Designing a minibinder against an Actinomycetes class 2 adenylate cyclase

Let's begin with a tryptophan. It sits on a helix of our target, a class 2 adenylate cyclase from Actinomycetes, in a site that also takes in neighboring loops, strands and the end of another helix. Our minibinder has 72 residues. Every structure here is computed, and every shift in binding is a prediction rather than a measurement.

Here is the target: MREIETKYRVVDLEALLVALKEAGVEMSAPAYQDDQAYAPAGWEPARGKVGHTFARLRTQGGTHTMTTKTPLANPMECVEYETVVADREQMHGALLALGYEPAVRIVKDRRTGHAGPIGVCVDVVEGAGVFVELEVLADDDRDGPAVQDELDAWARGLGVELERTTDTYDVLVRPPAP

And here is the starting binder: SREKEYLAFKAPASKMNLKNLKALGRIAIRKEEDLGELDRLIAAAEAEPDPKKKEALKQKVVDHIADVNRRQ

Predicted starting complex, target first:
């Protein structure tokens, strides 16, 4: 499954939430997410992310999910696999046994909604600020850049100040203190 | 259940402006002929100077996207 997304820094959270409501997008209440990222053995930032498979272990409410992401050459496009896991500690141990190394921990309050096939996430990210992400999950060979152009056109139609970025949250947050 | 999903799409989409509907439609619609119809309806709505007629044309865009989604 390909995840194709655009991401923006949000200047005015309340203006964005009003604009989304006026566009018919019903956003959820914010939910706390606690994400531990994992990098493959021996990976370093100097190697770049493209073609390497990263893992994420997320807790939201009582639910844990494990996700793998393999970034593609087109920024903000990746091959993604995701499933619910029953036991966060056992999954963490399994990732370590497979040679994965813990990386950044990302904590945020996330609101979710959708506009038809467009997934909408509005995030308040600890240590990084306020963001909105628009995403499409593609099970076909759709052109990622073309989808991103339409996602950006949709975002710009909201009429609020948005600063587009291709930085992932692991770049935008500070590393946890040892 | 299908009718609920159709109506669940149409009510929110009817609140969107044409710019949002154009982008949404171009994301949602996969077949070339259905994209061609979308483009025709969007162009007609963009060209319409009468606000009431323009709103009616906008609703046709919404209906087209919803109908295609139900078929795909």
């Amino acid at each position: 499954m390909r995840e194709i997304e655009t991401k923006y820094r949000v200047v005015d959270l309340e203006a964005l939430l009003v604009a989304l409501k006026e566009a018919g997008v019903e956003m959820s209440a914010p939910a706390y997410q606690d994400d531990q990222a994992y990098a493959p053995a021996g990976w370093e930032p100097a190697r770049g992310k493209v073609g390497h498979t990263f893992a994420r272990l997320r807790t939201q409410g009582g639910t844990h999910t494990m996700t793998t992401k393999t970034p593609l050459a087109n920024p903000m496009e990746c091959v993604e696999y995701e499933t619910v896991v029953a036991d966060r500690e056992q999954m963490h141990g399994a990732l370590l046994a497979l040679g994965y190394e813990p990386a950044v921990r990302i904590v945020k309050d996330r609101r979710t909604g959708h506009a038809g096939p467009i997934g909408v996430c509005v995030d308040v990210v600890e240590g990084a600020g306020v963001f909105v992400e628009l995403e499409v999950l593609a099970d076909d060979d759709r052109d990622g850049p073309a989808v991103q152009d339409e996602l950006d056109a949709w975002a710009r139609g909201l009429g609020v100040e948005l600063e587009r970025t291709t930085d992932t949250y692991d770049v935008l947050v500070r590393p946890p203190a040892p | 259940s299908r009718e609920k999903e159709y109506l669940a799409f149409k009510a929110p989409a009817s609140k969107m402006n044409l710019k949002n509907l154009k982008a949404l439609g171009r994301i949602a619609i996969r077949k070339e002929e259905d994209l061609g119809e979308l483009d025709r309806l969007i162009a007609a709505a963009e060209a319409e100077p009468d606000p009431k007629k323009k709103e009616a044309l906008k609703q046709k865009v919404v209906d087209h996207i919803a109908d295609v989604n139900r078929r795909q």

That tryptophan is the target's W154, and the binder's second helix lies against it. Each round makes a change to the best design so far.

Round 1. We start with A23L. The binder's A23, on its second helix, rests against the target's A153 and W154. The mutant's predicted binding is greatly diminished. With leucine, no reliable bound arrangement emerges, so we have no new contacts to inspect. Probably the helices sit too close here to admit a larger side chain, and we keep alanine.

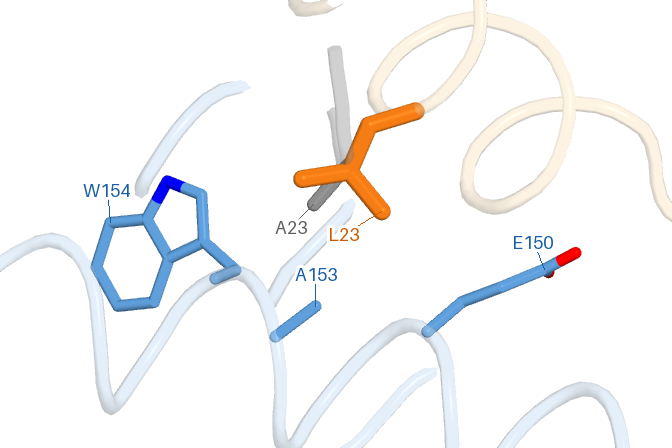
A23L, with the old side chain in gray, the new one in orange, and the target's E150, A153 and W154 in blue. Each close-up shows one of several predicted models, with close polar atoms joined by dashes; only those that persist from model to model count as bonds in the text.

Round 2. Next is N20Q, one turn earlier, where asparagine lies against the target's W154 and G157. The modeled complex suggests that this change tightens binding. Glutamine keeps those contacts and adds a hydrogen bond to the W154 backbone, likely because its extra methylene brings the amide within reach. The binder's K15 also gains contact with the target's A23, and the binder's A23 with the target's E150. We carry Q20 forward.

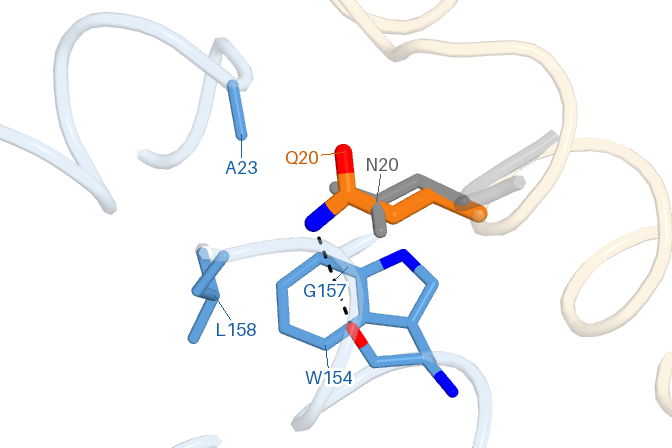
N20Q beside the target's A23, W154, G157 and L158.

Round 3. Now K19Y, on the same helix, replaces a lysine that leans on the target's A153 and R156. The prediction: no real change in binding. Tyrosine touches both and adds G157, but a ring apparently offers little that lysine's long chain doesn't. K19 stays.

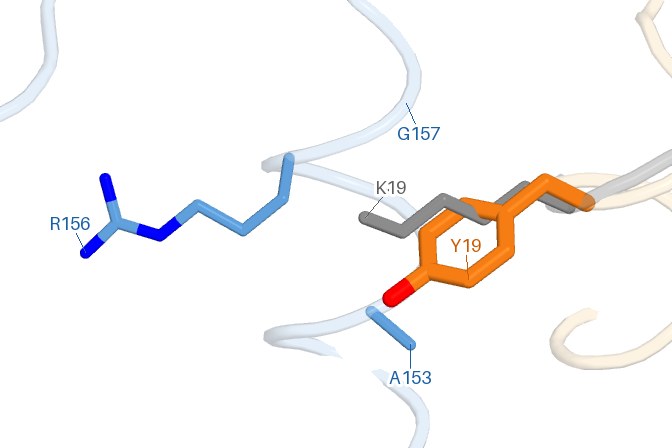
K19Y with the target's A153, R156 and G157.

Round 4. With A23G we return to the binder's alanine, now nestled against the target's E150, A153 and W154. Once glycine is in the sequence, affinity is expected to be far lower. Glycine only grazes E150, and the binder's Q20 loses its hydrogen bond to W154. Alanine's methyl seems to fill a space that leucine would overfill, and glycine may also destabilize the helix. Alanine remains.

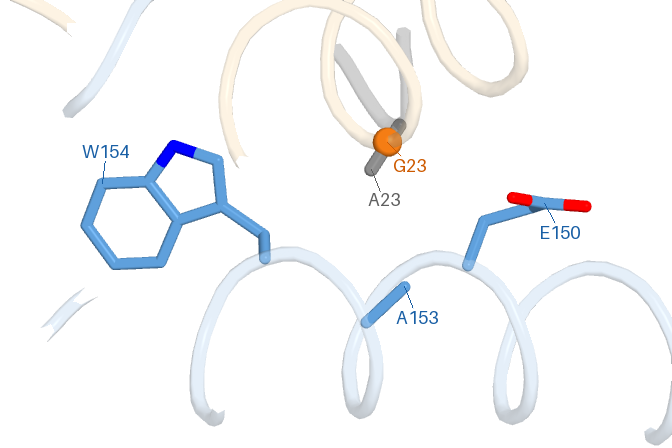
A23G facing the target's E150, A153 and W154.

Round 5. We move to the first helix for P12Q, where proline touches the target's G24. In the model, this renders the binder stickier toward the target. Glutamine hydrogen-bonds to the backbone of the target's G24, H114 and G116, and packs against G24 and A115. Proline's side chain cannot make such bonds, which plausibly explains the gain. Elsewhere, the binder's M16 picks up W154 while its I27 loses P117. Q12 joins the best design so far.

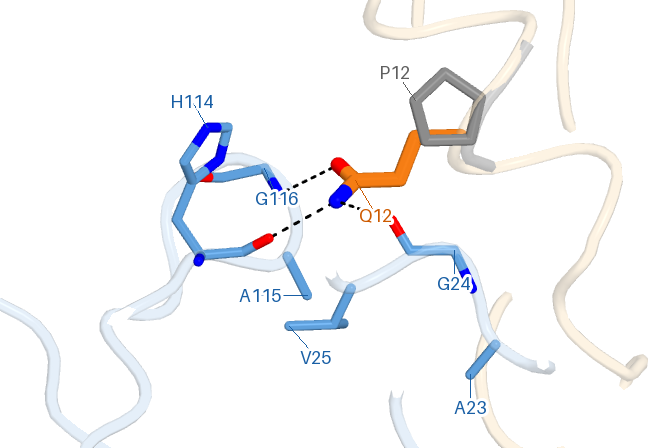
P12Q among the target's A23, G24, V25, H114, A115 and G116.

Round 6. L24F changes a second-helix leucine that sits on the target's P117 and I118. Its computed effect on binding is essentially nil. Phenylalanine covers A115, G116 and P117 but gives up I118, and the binder's M16 loses A115. That looks like an even trade of nonpolar contacts, so leucine stays.

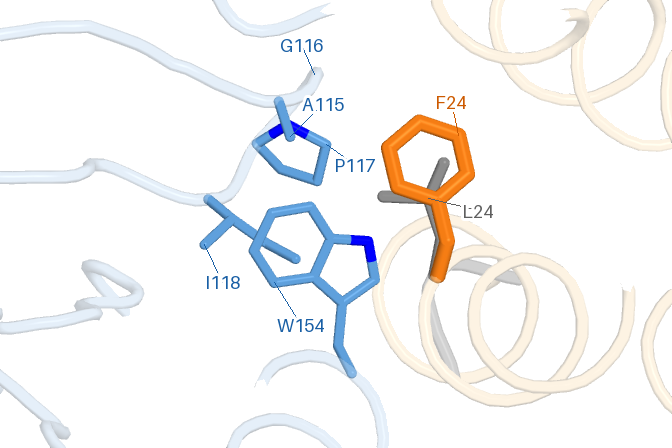
L24F beside the target's A115, G116, P117, I118 and W154.

Round 7. F9Y adds a hydroxyl to a first-helix ring lying against the target's G116. In this mutant, predicted binding is preserved. Tyrosine rests on the same glycine, and its hydroxyl finds no steady partner on the target. We keep F9.

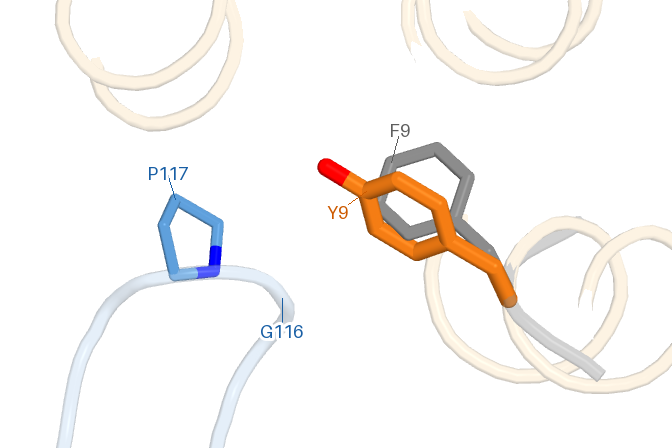
F9Y near the target's G116 and P117.

Round 8. F9E swaps that same ring on G116 for an acid. The modeled complex suggests binding hardly changes. Glutamate makes no lasting contact with the target, so the ring probably contributes little. Phenylalanine remains in place.

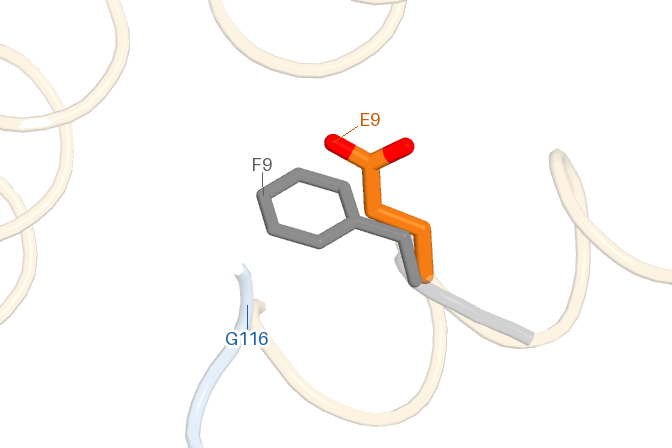
F9E with the target's G116.

Round 9. Further along the first helix comes K15F, where lysine touches the target's A23 and G24. The computed verdict: much the same binding. Phenylalanine meets the same residues, which suggests the positive charge is dispensable. K15 is retained.

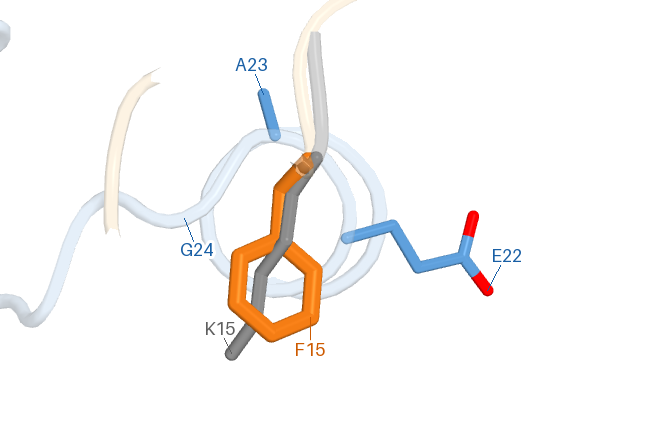
K15F alongside the target's E22, A23 and G24.

Round 10. K15L replaces the same lysine on the target's A23 and G24. With leucine in the sequence, affinity is predicted to be about unchanged. The contacts persist again, so this surface seems content with any of these carbon-rich side chains. We stay with lysine.

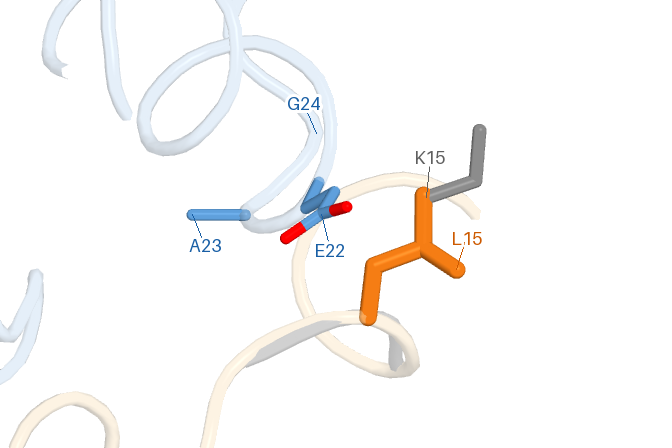
K15L alongside the target's E22, A23 and G24.

Round 11. M16Q sits in the loop between the first and second helices, where methionine touches the target's A115 and W154. It leaves the modeled binder no more or less sticky. Glutamine loses A115 but packs against and hydrogen-bonds to both W154 and the backbone of the target's A23. Those bonds may only repay the cost of taking an amide out of water. Methionine stays.

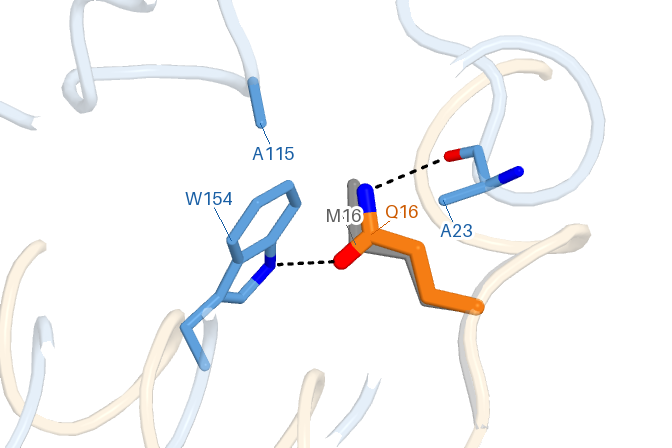
M16Q with the target's A23, A115 and W154.

Round 12. K19R revisits the lysine against the target's A153 and R156. The predicted effect on binding is negligible. Arginine keeps the positive charge and touches only R156, hinting that the A153 contact matters little. We keep lysine.

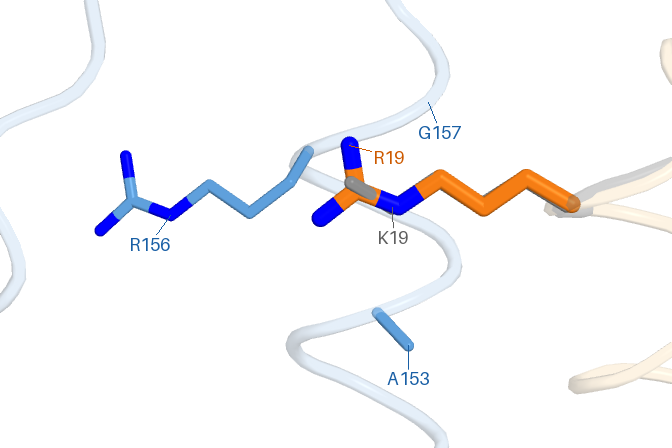
K19R near the target's A153, R156 and G157.

Round 13. K19E reverses the charge of that lysine beside A153 and R156. The mutant's computed binding holds about level. You might expect a salt bridge with R156, but glutamate merely brushes it, along with A153 and G157. With tyrosine and arginine also tolerated, this position looks peripheral, and K19 stays.

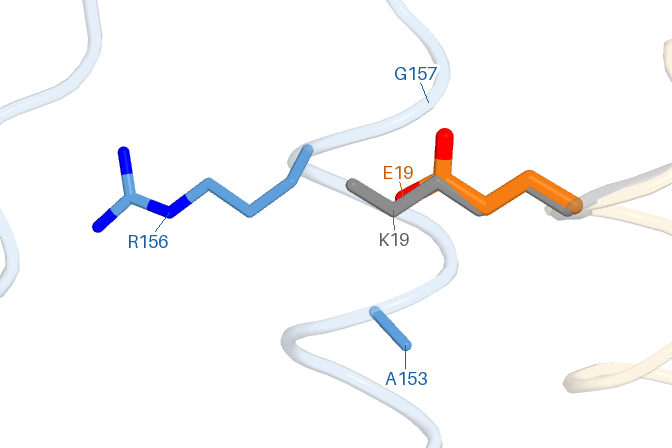
K19E near the target's A153, R156 and G157.

Round 14. R30Q lies in the loop after the second helix, where arginine presses against the target's like-charged R142. The model suggests no appreciable change in binding. Glutamine removes that charge pairing and scarcely reaches R142. Perhaps water already screens the repulsion, or lost packing offsets the relief. R30 remains.

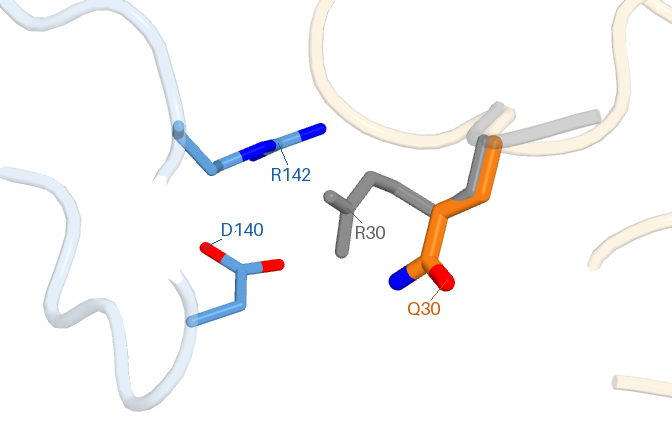
R30Q with the target's D140 and R142.

Round 15. V62I enlarges a fourth-helix valine that has no regular contact with the target. The forecast: about the same binding. Isoleucine doesn't engage the target either. Contacts shift around the binder's M16 and L24, with no evident link to this position, and we keep valine.

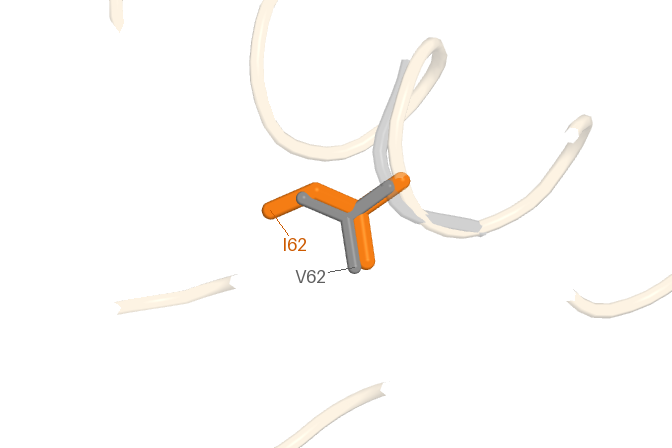
V62I, with no target residue close enough to be drawn.

Round 16. L24I reshapes the leucine on the target's P117 and I118. Once isoleucine is in, expected affinity is about the same. It keeps both contacts and adds A115 and W154, while the binder's M16 loses W154 and its A23 loses A153. As with phenylalanine, the packing seems to be redistributed without net gain. Leucine stays.

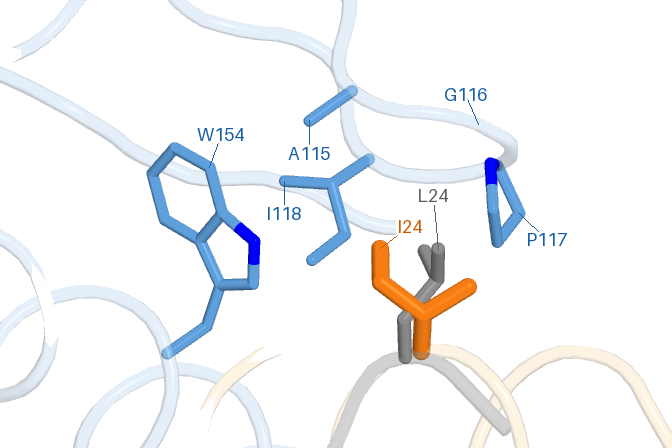
L24I beside the target's A115, G116, P117, I118 and W154.

The best design overall therefore carries P12Q and N20Q. It is predicted to bind far better than the start, with a confidently modeled interface.

Here is its sequence: SREKEYLAFKAQASKMNLKQLKALGRIAIRKEEDLGELDRLIAAAEAEPDPKKKEALKQKVVDHIADVNRRQ

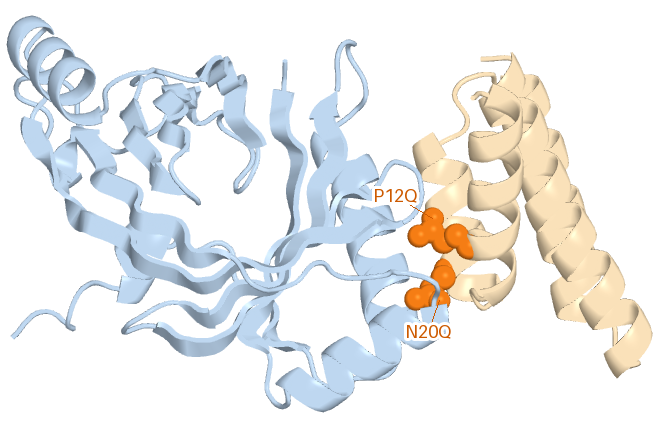
The whole final complex, with the target in pale blue, the binder in pale orange and the side chains that differ from the start as orange spheres.

So what does this target want? The predictions favor alanine at binder position 23, against the target's E150, A153 and W154. They favor glutamines that reach the target's backbone, from position 20 to W154 and from position 12 to G24, H114 and G116. At position 24, leucine, isoleucine and phenylalanine serve about equally near the target's P117.

The modeled interface also includes the binder's N17 hydrogen-bonding to the G157 backbone, its R26 in a salt bridge with E150, and its I27 against I118, E150 and L151, with a backbone hydrogen bond to R142. These were never varied, so their importance is untested.

Binder positions 9, 15, 16, 19, 30 and 62 tolerate what was tried, and even new hydrogen bonds at 16 bring no predicted gain. Above all, the predictions favor avoiding both leucine's bulk and glycine's gap at position 23, where the binder's helix meets that tryptophan.